Methionine was the signature residue of this site on a cell wall-binding protein from Pseudomonadaceae, its flexible, nonpolar side chain recurring in helix, strand and loop. The binder was a 79-residue minibinder with three helices. All structures and changes in binding described here were computed, and none was measured.

Target sequence: MYKYSRNMLPVVAALALIACSSGPSESDIQALLEAQVTQTNSMLKGMVGSDMASDMQAKIHEVTLHGCDEIRDATYRCDVEVDLSMPMAGRTTTRSSMTLTQTEAGWAATR

Starting binder: SARIQRILNLTEDMKKMLQQDETINQAVKILAAYQLPYLVKKLIKDPETTPDQLKAAKKLLAKLKKFKDELYAEDARQD

Folding the sequences together gives this model.
Amino acid sequence: MYKYSRNMLPVVAALALIACSSGPSESDIQALLEAQVTQTNSMLKGMVGSDMASDMQAKIHEVTLHGCDEIRDATYRCDVEVDLSMPMAGRTTTRSSMTLTQTEAGWAATR
Amino acid sequence: SARIQRILNLTEDMKKMLQQDETINQAVKILAAYQLPYLVKKLIKDPETTPDQLKAAKKLLAKLKKFKDELYAEDARQD
């Protein structure tokens, strides 16, 4: 259909220049994770009331960004380490990938 | 009791949401995999829990532990 594999290098180079300044930061990722944790804590609180939920309140202690790769337009797969706890269950560190897409409203977690 | 039944039903709904929503981070899912069993264990000890609700709570607790194990197995394969 098209013979454009060689002509795509200038477009990729332009996107690479933009990407150098626009990938998600550790603070962007922490904000998204805090929102997810806050939503989970709020759902539990609504289910059982403040007294029972207090033992289940989750807290993020540390987020470490180990790097991101652009996997499609404005979308990055990031290697993220999260140190989490709740009062009665202890503390754990989990390393996983997150997929993040830049939108007009900011960074959003996507597939 | 009606209270216990509502909490059991909402716990199951929350588990299903966490399983199905790919946008929720794995660390948050793992955290919820600790929160929900902790809640169900409290319901098992609650004096308002009927014998039928106790059976349902124990069955739900087993599902929640399996969900947690599946999350950890998936995480270990990436390492």

In the starting model, L10, M14 and M17 on the binder's first helix lay along target T40, M43, L44 and M47. In the following loop, the backbones of binder T23 and N25 hydrogen-bonded to target Q36. The second helix ran across the site, from binder A27 against the target's strands to binder L39 and K42 beside target V48 and M52. Each candidate carried binder substitutions and was compared with the reference, the best design so far, initially the starting binder.

The first candidate, Q26->M/A27->I, left predicted binding about the same. Binder Q26 had rested on target S96, and binder A27 on target V82 and T94. The binder now sat differently, with its M26 against target L33, V82 and M98 and its I27 against target Q36, V37, T40, I60 and L84. The nonpolar pair apparently found an alternative fit with no advantage, and the reference stayed.

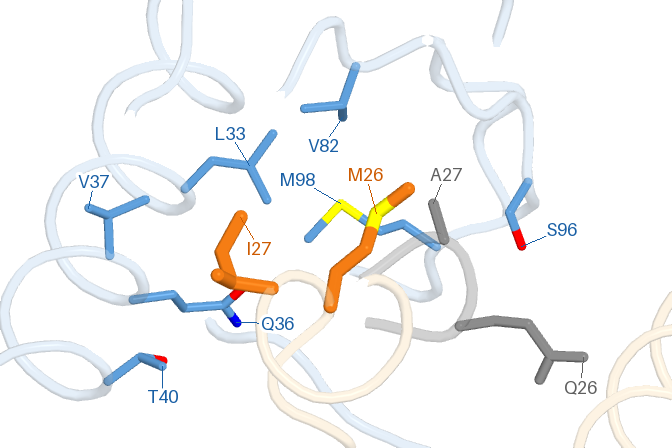
Q26->M/A27->I with the old binder laid onto the new pose, showing old side chains in gray, new ones in orange, and target residues including L33, Q36 and V82 in blue. Here and below, any dashes link polar atoms that lie close in one sampled model; the text follows the consensus of the predictions, so the two can differ.

E22->W/Q35->L gave a large predicted loss. Binder E22 had lain against target R111, while binder Q35 had hydrogen-bonded to target N41 and the backbone of target M56. Tryptophan removed a negative charge beside an arginine, and leucine's side chain could form no hydrogen bonds. The candidate could not be placed reliably on the target, and neither substitution could be blamed alone.

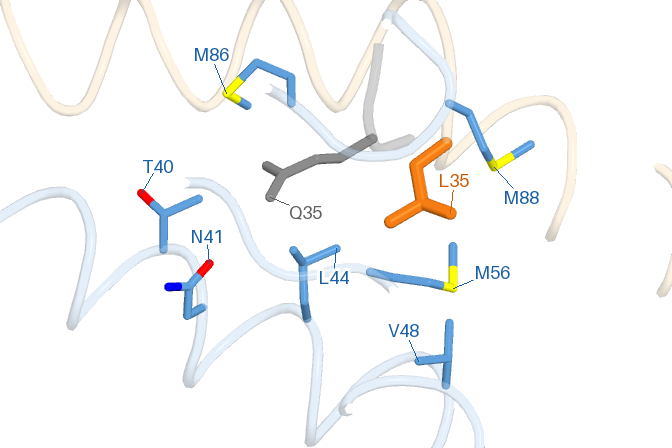
Q35->L among target N41, L44, M56 and M86.

With Q35->W alone, predicted binding was weaker. No dependable bound arrangement emerged. Tryptophan offered ample surface for target L44 and M86, but its ring probably could not reproduce the glutamine amide's links to target N41 and M56.

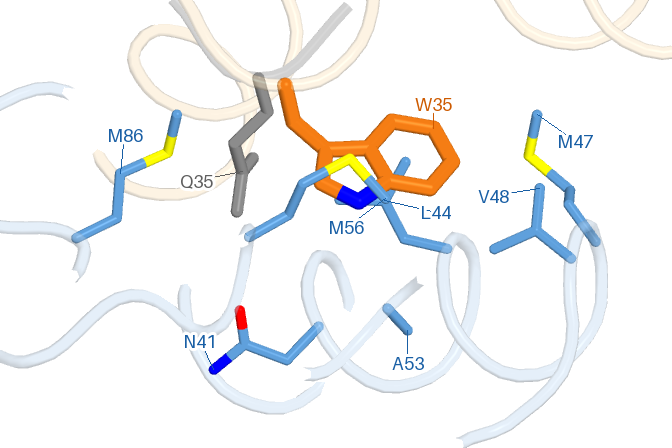
Q35->W laid onto the reference pose, with target N41, L44, M56 and M86.

L39->E made predicted binding much weaker. Binder L39 had been in nonpolar contact with target V48, and the glutamate version had no well-defined position on the target. A likely cause was the cost of stripping water from a carboxylate beside valine and methionine side chains.

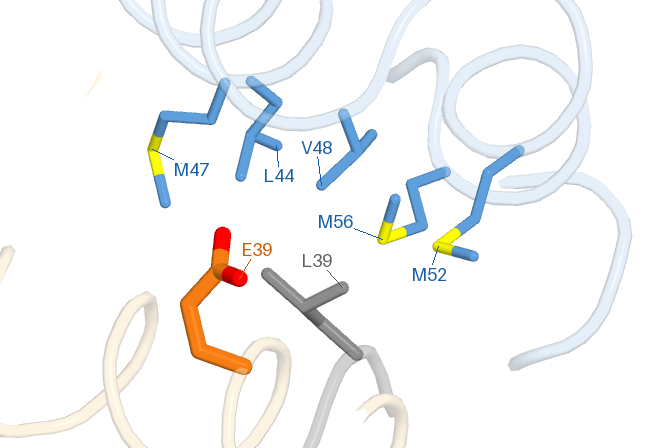
L39->E laid onto the reference pose, with target V48, M52 and M56.

For I7->P/Q78->K, the predicted loss was large. Binder I7 had touched target V48, whereas binder Q78 had only grazed target R95, S96 and S97, and the new complex was too uncertain to interpret. Proline, lacking a backbone NH, may have disturbed the first helix, or lysine may have been repelled by target R95. The pair did not separate these possibilities.

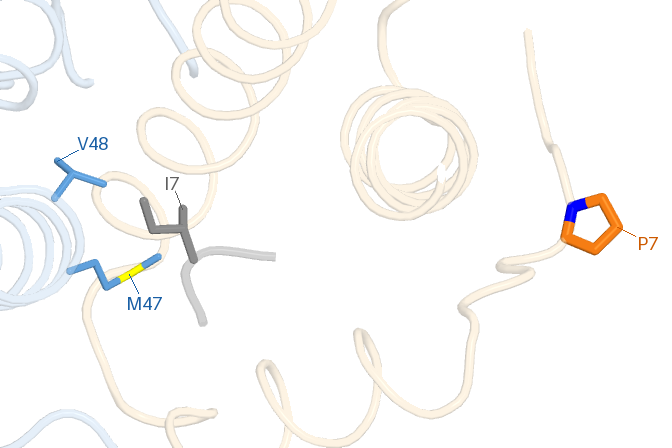
I7->P laid onto the reference pose, with target M47 and V48.

L39->K brought a large predicted loss. The leucine's contact with target V48 gave way to a complex that could not be modelled with confidence. Since both charges fared badly here, the problem was probably the presence of any charge in a hydrophobic patch.

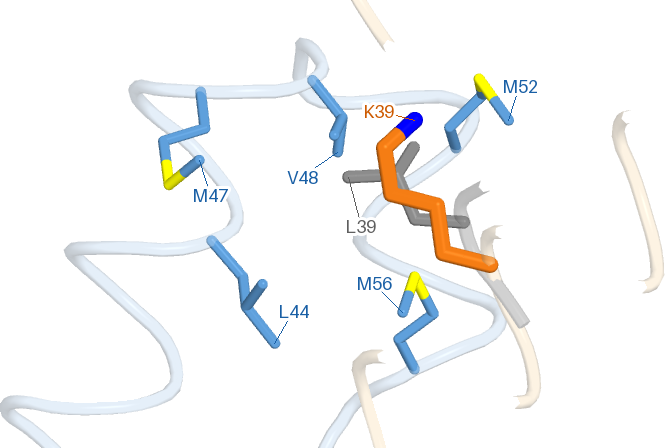
L39->K beside target L44, V48, M52 and M56.

After A27->H, predicted binding was far weaker. The alanine's methyl group had fitted against target V82 and T94, and with histidine no trustworthy placement was found. Space against these strands seemed limited, which would also fit the shifted pose of the earlier candidate carrying isoleucine here.

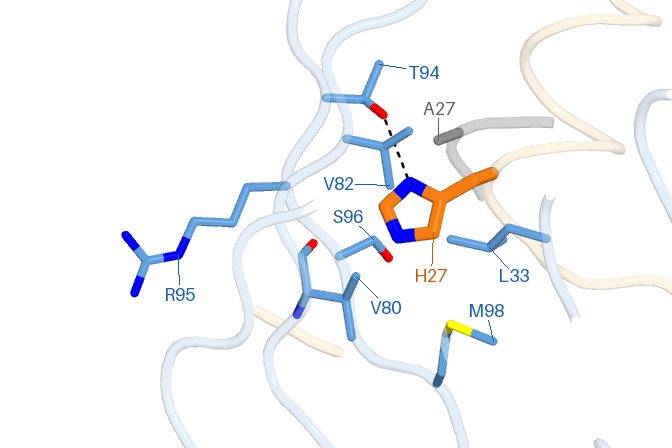
A27->H facing target V82, T94 and S96.

Q35->F produced a large predicted loss. Its binding geometry was unresolved, and a phenyl ring had no donor or acceptor to offer target N41 or the target M56 backbone. Every candidate with a hydrophobic replacement here had lost ground, suggesting that this position served as a polar anchor amid nonpolar surroundings.

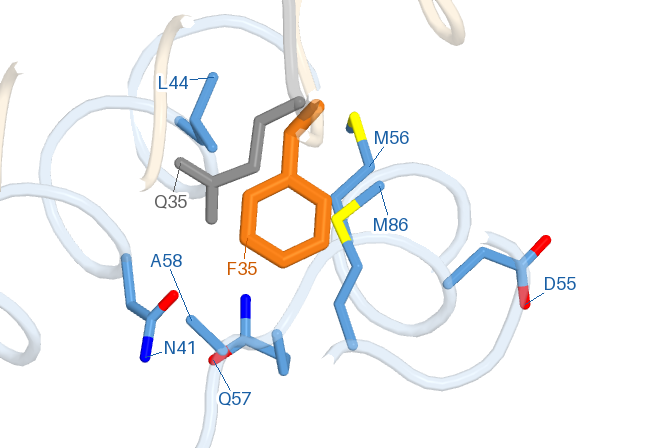
Q35->F laid onto the reference pose, with target N41, M56 and M86.

D75->A gave a predicted gain and became the reference. Binder D75, on the third helix, had only brushed target T94 and R95, and alanine made no consistent contact. Elsewhere, binder L39 reached target M47, but binder N25 left target M98 and binder Y38 lost its hydrogen bond and packing with target D55. These contacts did not explain the gain.

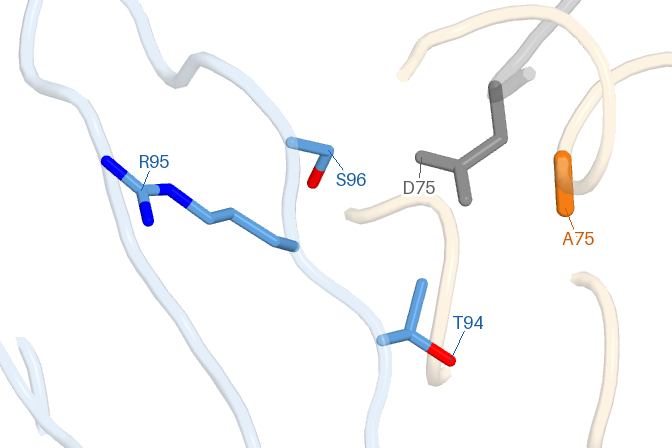
D75->A near target T94, R95 and S96.

With L31->A, predicted binding was stronger, and the substitution was carried forward. Alanine retained the leucine's contacts with target L84 and M86. Around it, binder V28 gained target V37, binder A32 gained target T40, and binder N25 returned to target M98. The smaller side chain may have let the second helix settle more closely into the site.

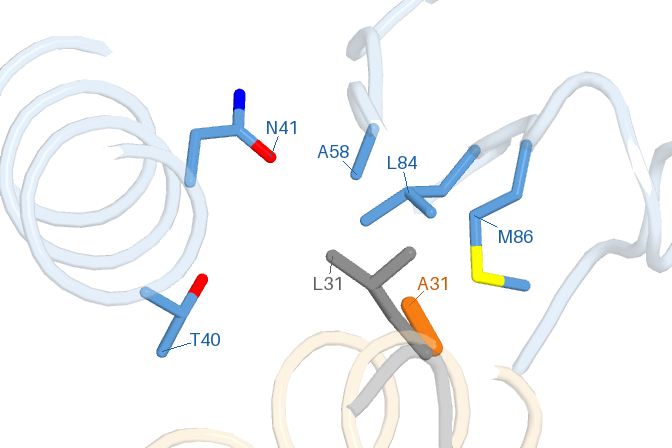
L31->A with target T40, L84 and M86.

Q78->N made no appreciable difference to predicted binding and was not kept. Glutamine had skimmed target R95, S96 and S97, while the shorter asparagine had no lasting partner. This residue near the binder's end evidently contributed little.

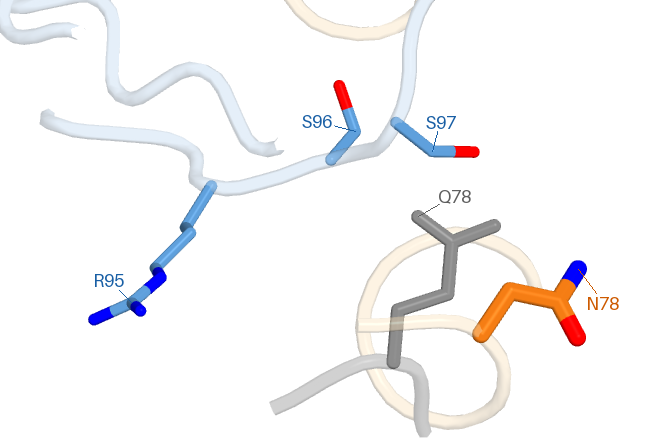
Q78->N near target R95, S96 and S97.

M14->L resulted in a predicted loss. Binder M14 had spanned target T40, M43 and L44, and leucine no longer reached T40. Binder L39 also traded target M47 for M56, and binder N25 gained a hydrogen bond to target S96. Methionine's longer, unbranched chain probably followed the target helix better.

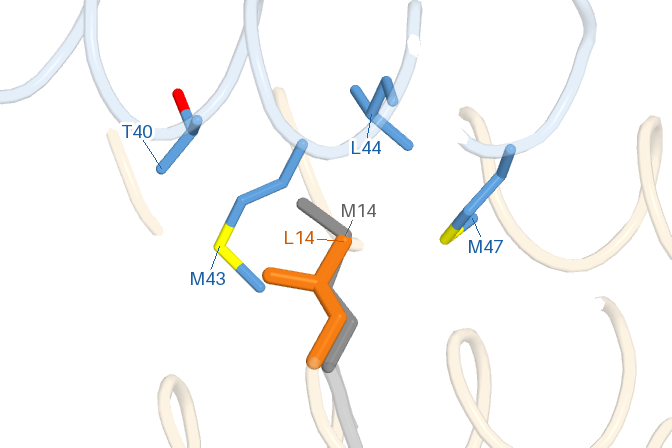
M14->L against target T40, M43 and L44.

N25->I left predicted binding much weaker. Binder N25 had nestled against target L33 and M98 while its backbone bonded to target Q36, and the isoleucine candidate had no reliable docking position. Although those nonpolar neighbours might seem to suit isoleucine, its branching near the backbone may have hindered a loop conformation that asparagine adopted easily.

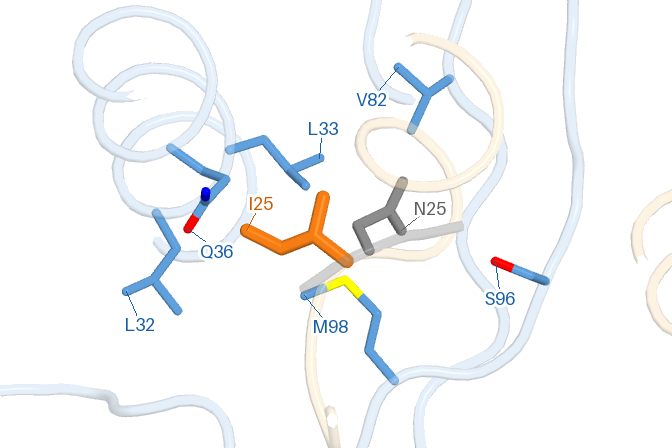
N25->I among target L33, Q36 and M98.

After I7->V, predicted binding was essentially unchanged, and the reference stood. Binder I7 made only glancing contact with target M47 in this reference, and valine did the same. Trimming a carbon at the interface's edge appeared to cost little.

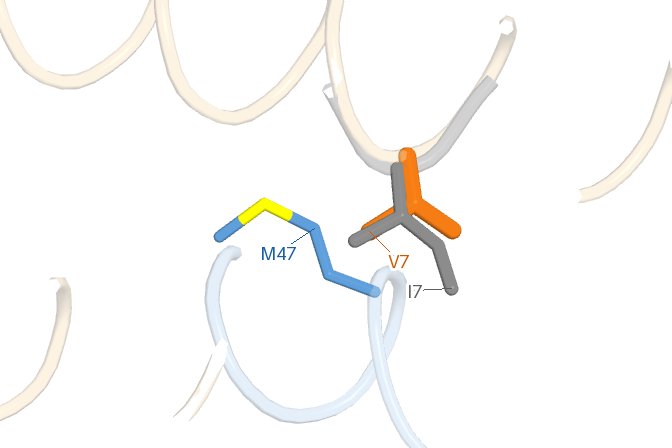
I7->V beside target M47.

L10->D/P37->I produced a large predicted gain, and both substitutions entered the reference. Aspartate stayed against target M47, as leucine had. Binder P37 had lacked a regular partner, but isoleucine met target M88. Binder Y34 also gained target M86 and M88, and binder I7 regained target V48, while binder A32, Q35 and L39 lost contact with target T40, M56 and M47, respectively. Replacing proline may have steadied the second helix while covering more of the methionine-rich loop, though this comparison alone could not apportion credit.

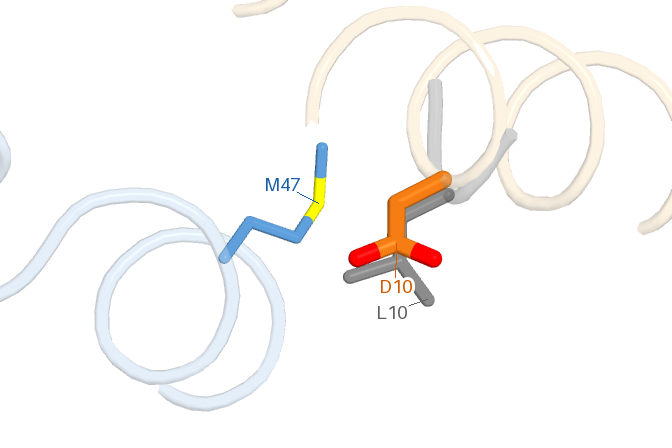
L10->D beside target M47.

T23->G was neutral for predicted binding, so threonine stayed. Glycine gave up the contacts with target A109 and T110 but preserved the backbone hydrogen bond to target Q36. The main chain seemed to matter more here than the side chain.

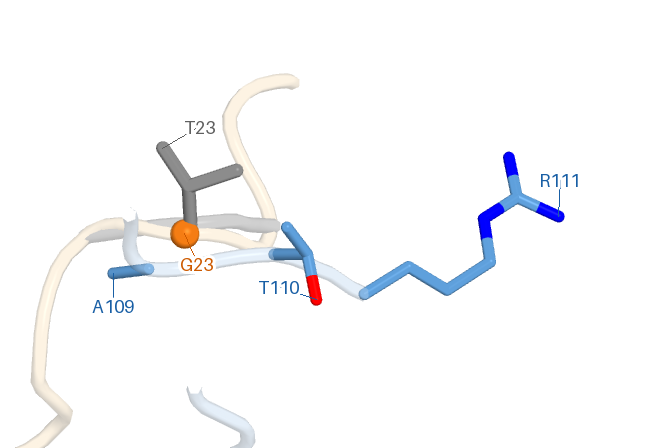
T23->G with target A109, T110 and R111.

With Q26->S, predicted binding remained about level, and the reference was retained. Both side chains made only marginal contact with target S96. Binder N25 gained a hydrogen bond to that serine and binder A32 met target T40, but binder Y34 lost target M88, and the binder's D79 approached the like-charged D79 of the target. These shifts may have cancelled or simply been minor.

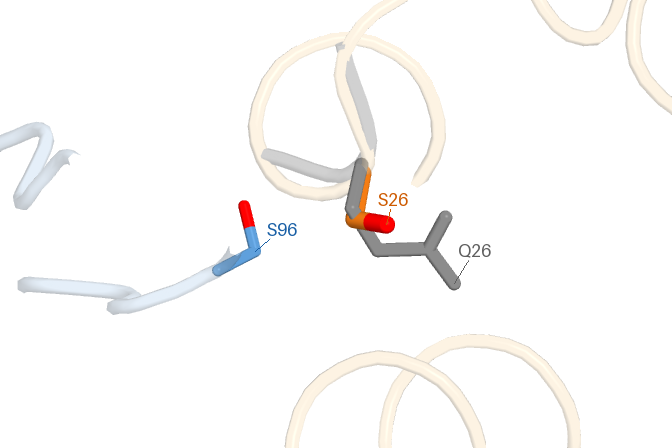
Q26->S beside target S96.

Y34->L/L39->V yielded neither a clear predicted gain nor a loss, and was not adopted. Binder Y34 had covered target M86, M88 and A89, whereas leucine reached only M86. Valine at binder position 39 held target V48 and M56 but lost M52. Among other shifts, binder I37 left target M88, while binder M14 gained target M47 and binder Q35 gained target M56 and M86. Smaller nonpolar residues seemed acceptable, perhaps because the flexible methionines could repack around them.

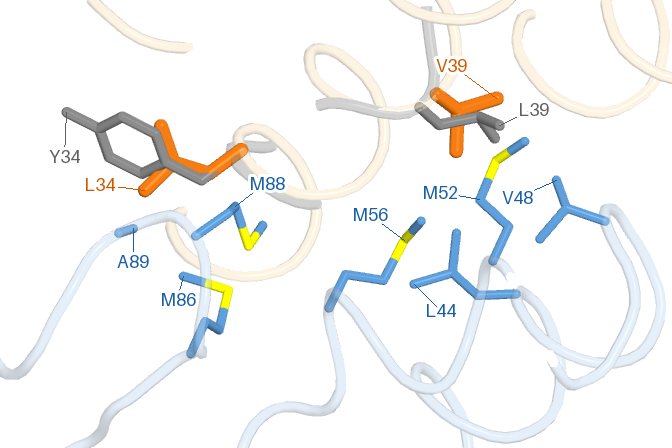
Y34->L/L39->V with target V48, M52, M56, M86, M88 and A89.

D10->L changed predicted binding little, so aspartate remained. Either residue lay against target M47. With leucine restored, binder Y38 recovered its hydrogen bond to target D55 and binder L39 lost target M52. Because this reversal kept I37 and cost nothing evident, the earlier large predicted gain was best attributed to P37->I.

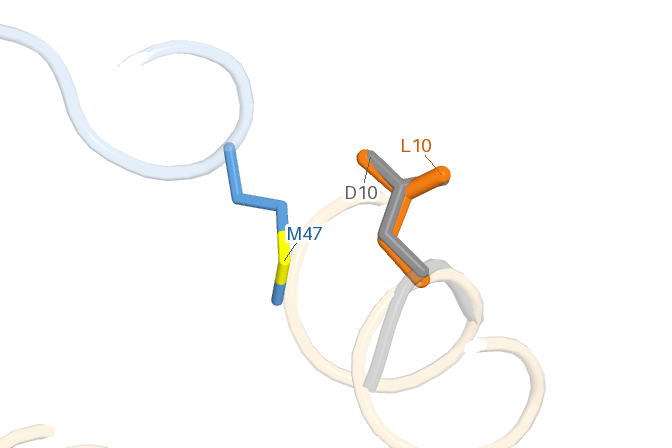
D10->L beside target M47.

The best design overall carried L10->D/L31->A/P37->I/D75->A, and its predicted binding was far stronger than that of the starting binder, with a confidently modelled interface.

Final binder: SARIQRILNDTEDMKKMLQQDETINQAVKIAAAYQLIYLVKKLIKDPETTPDQLKAAKKLLAKLKKFKDELYAEAARQD

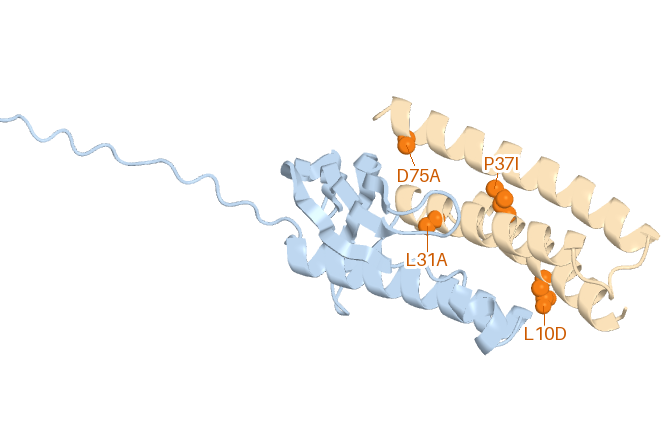
The whole final complex, with the target in pale blue, the binder in pale orange, and the side chains of L10->D/L31->A/P37->I/D75->A as orange spheres.

Taken together, the predictions favored a binder that covered the target's methionine-rich surface with nonpolar side chains while holding specific polar anchors. Those anchors were binder Q35, bonded to target N41 and the target M56 backbone, and the binder's loop backbone at positions 23 and 25, bonded to target Q36, with asparagine preferred over isoleucine at 25. On the binder's second helix, alanine suited positions 27 and 31, facing the target's strands. Farther along, the models favored isoleucine over proline at 37, against target M88, and an aliphatic residue at 39, against target V48 and M56. On the first helix, methionine suited position 14 better than leucine, and on the third, alanine outdid aspartate at 75 for no clear structural reason.

Binder positions 7, 10, 23, 26, 34 and 78 each tolerated at least one alternative. What the predictions argued against was charge at 39, a hydrophobic replacement for the amide at 35, histidine at 27, isoleucine at 25 and, less certainly, proline in the first helix.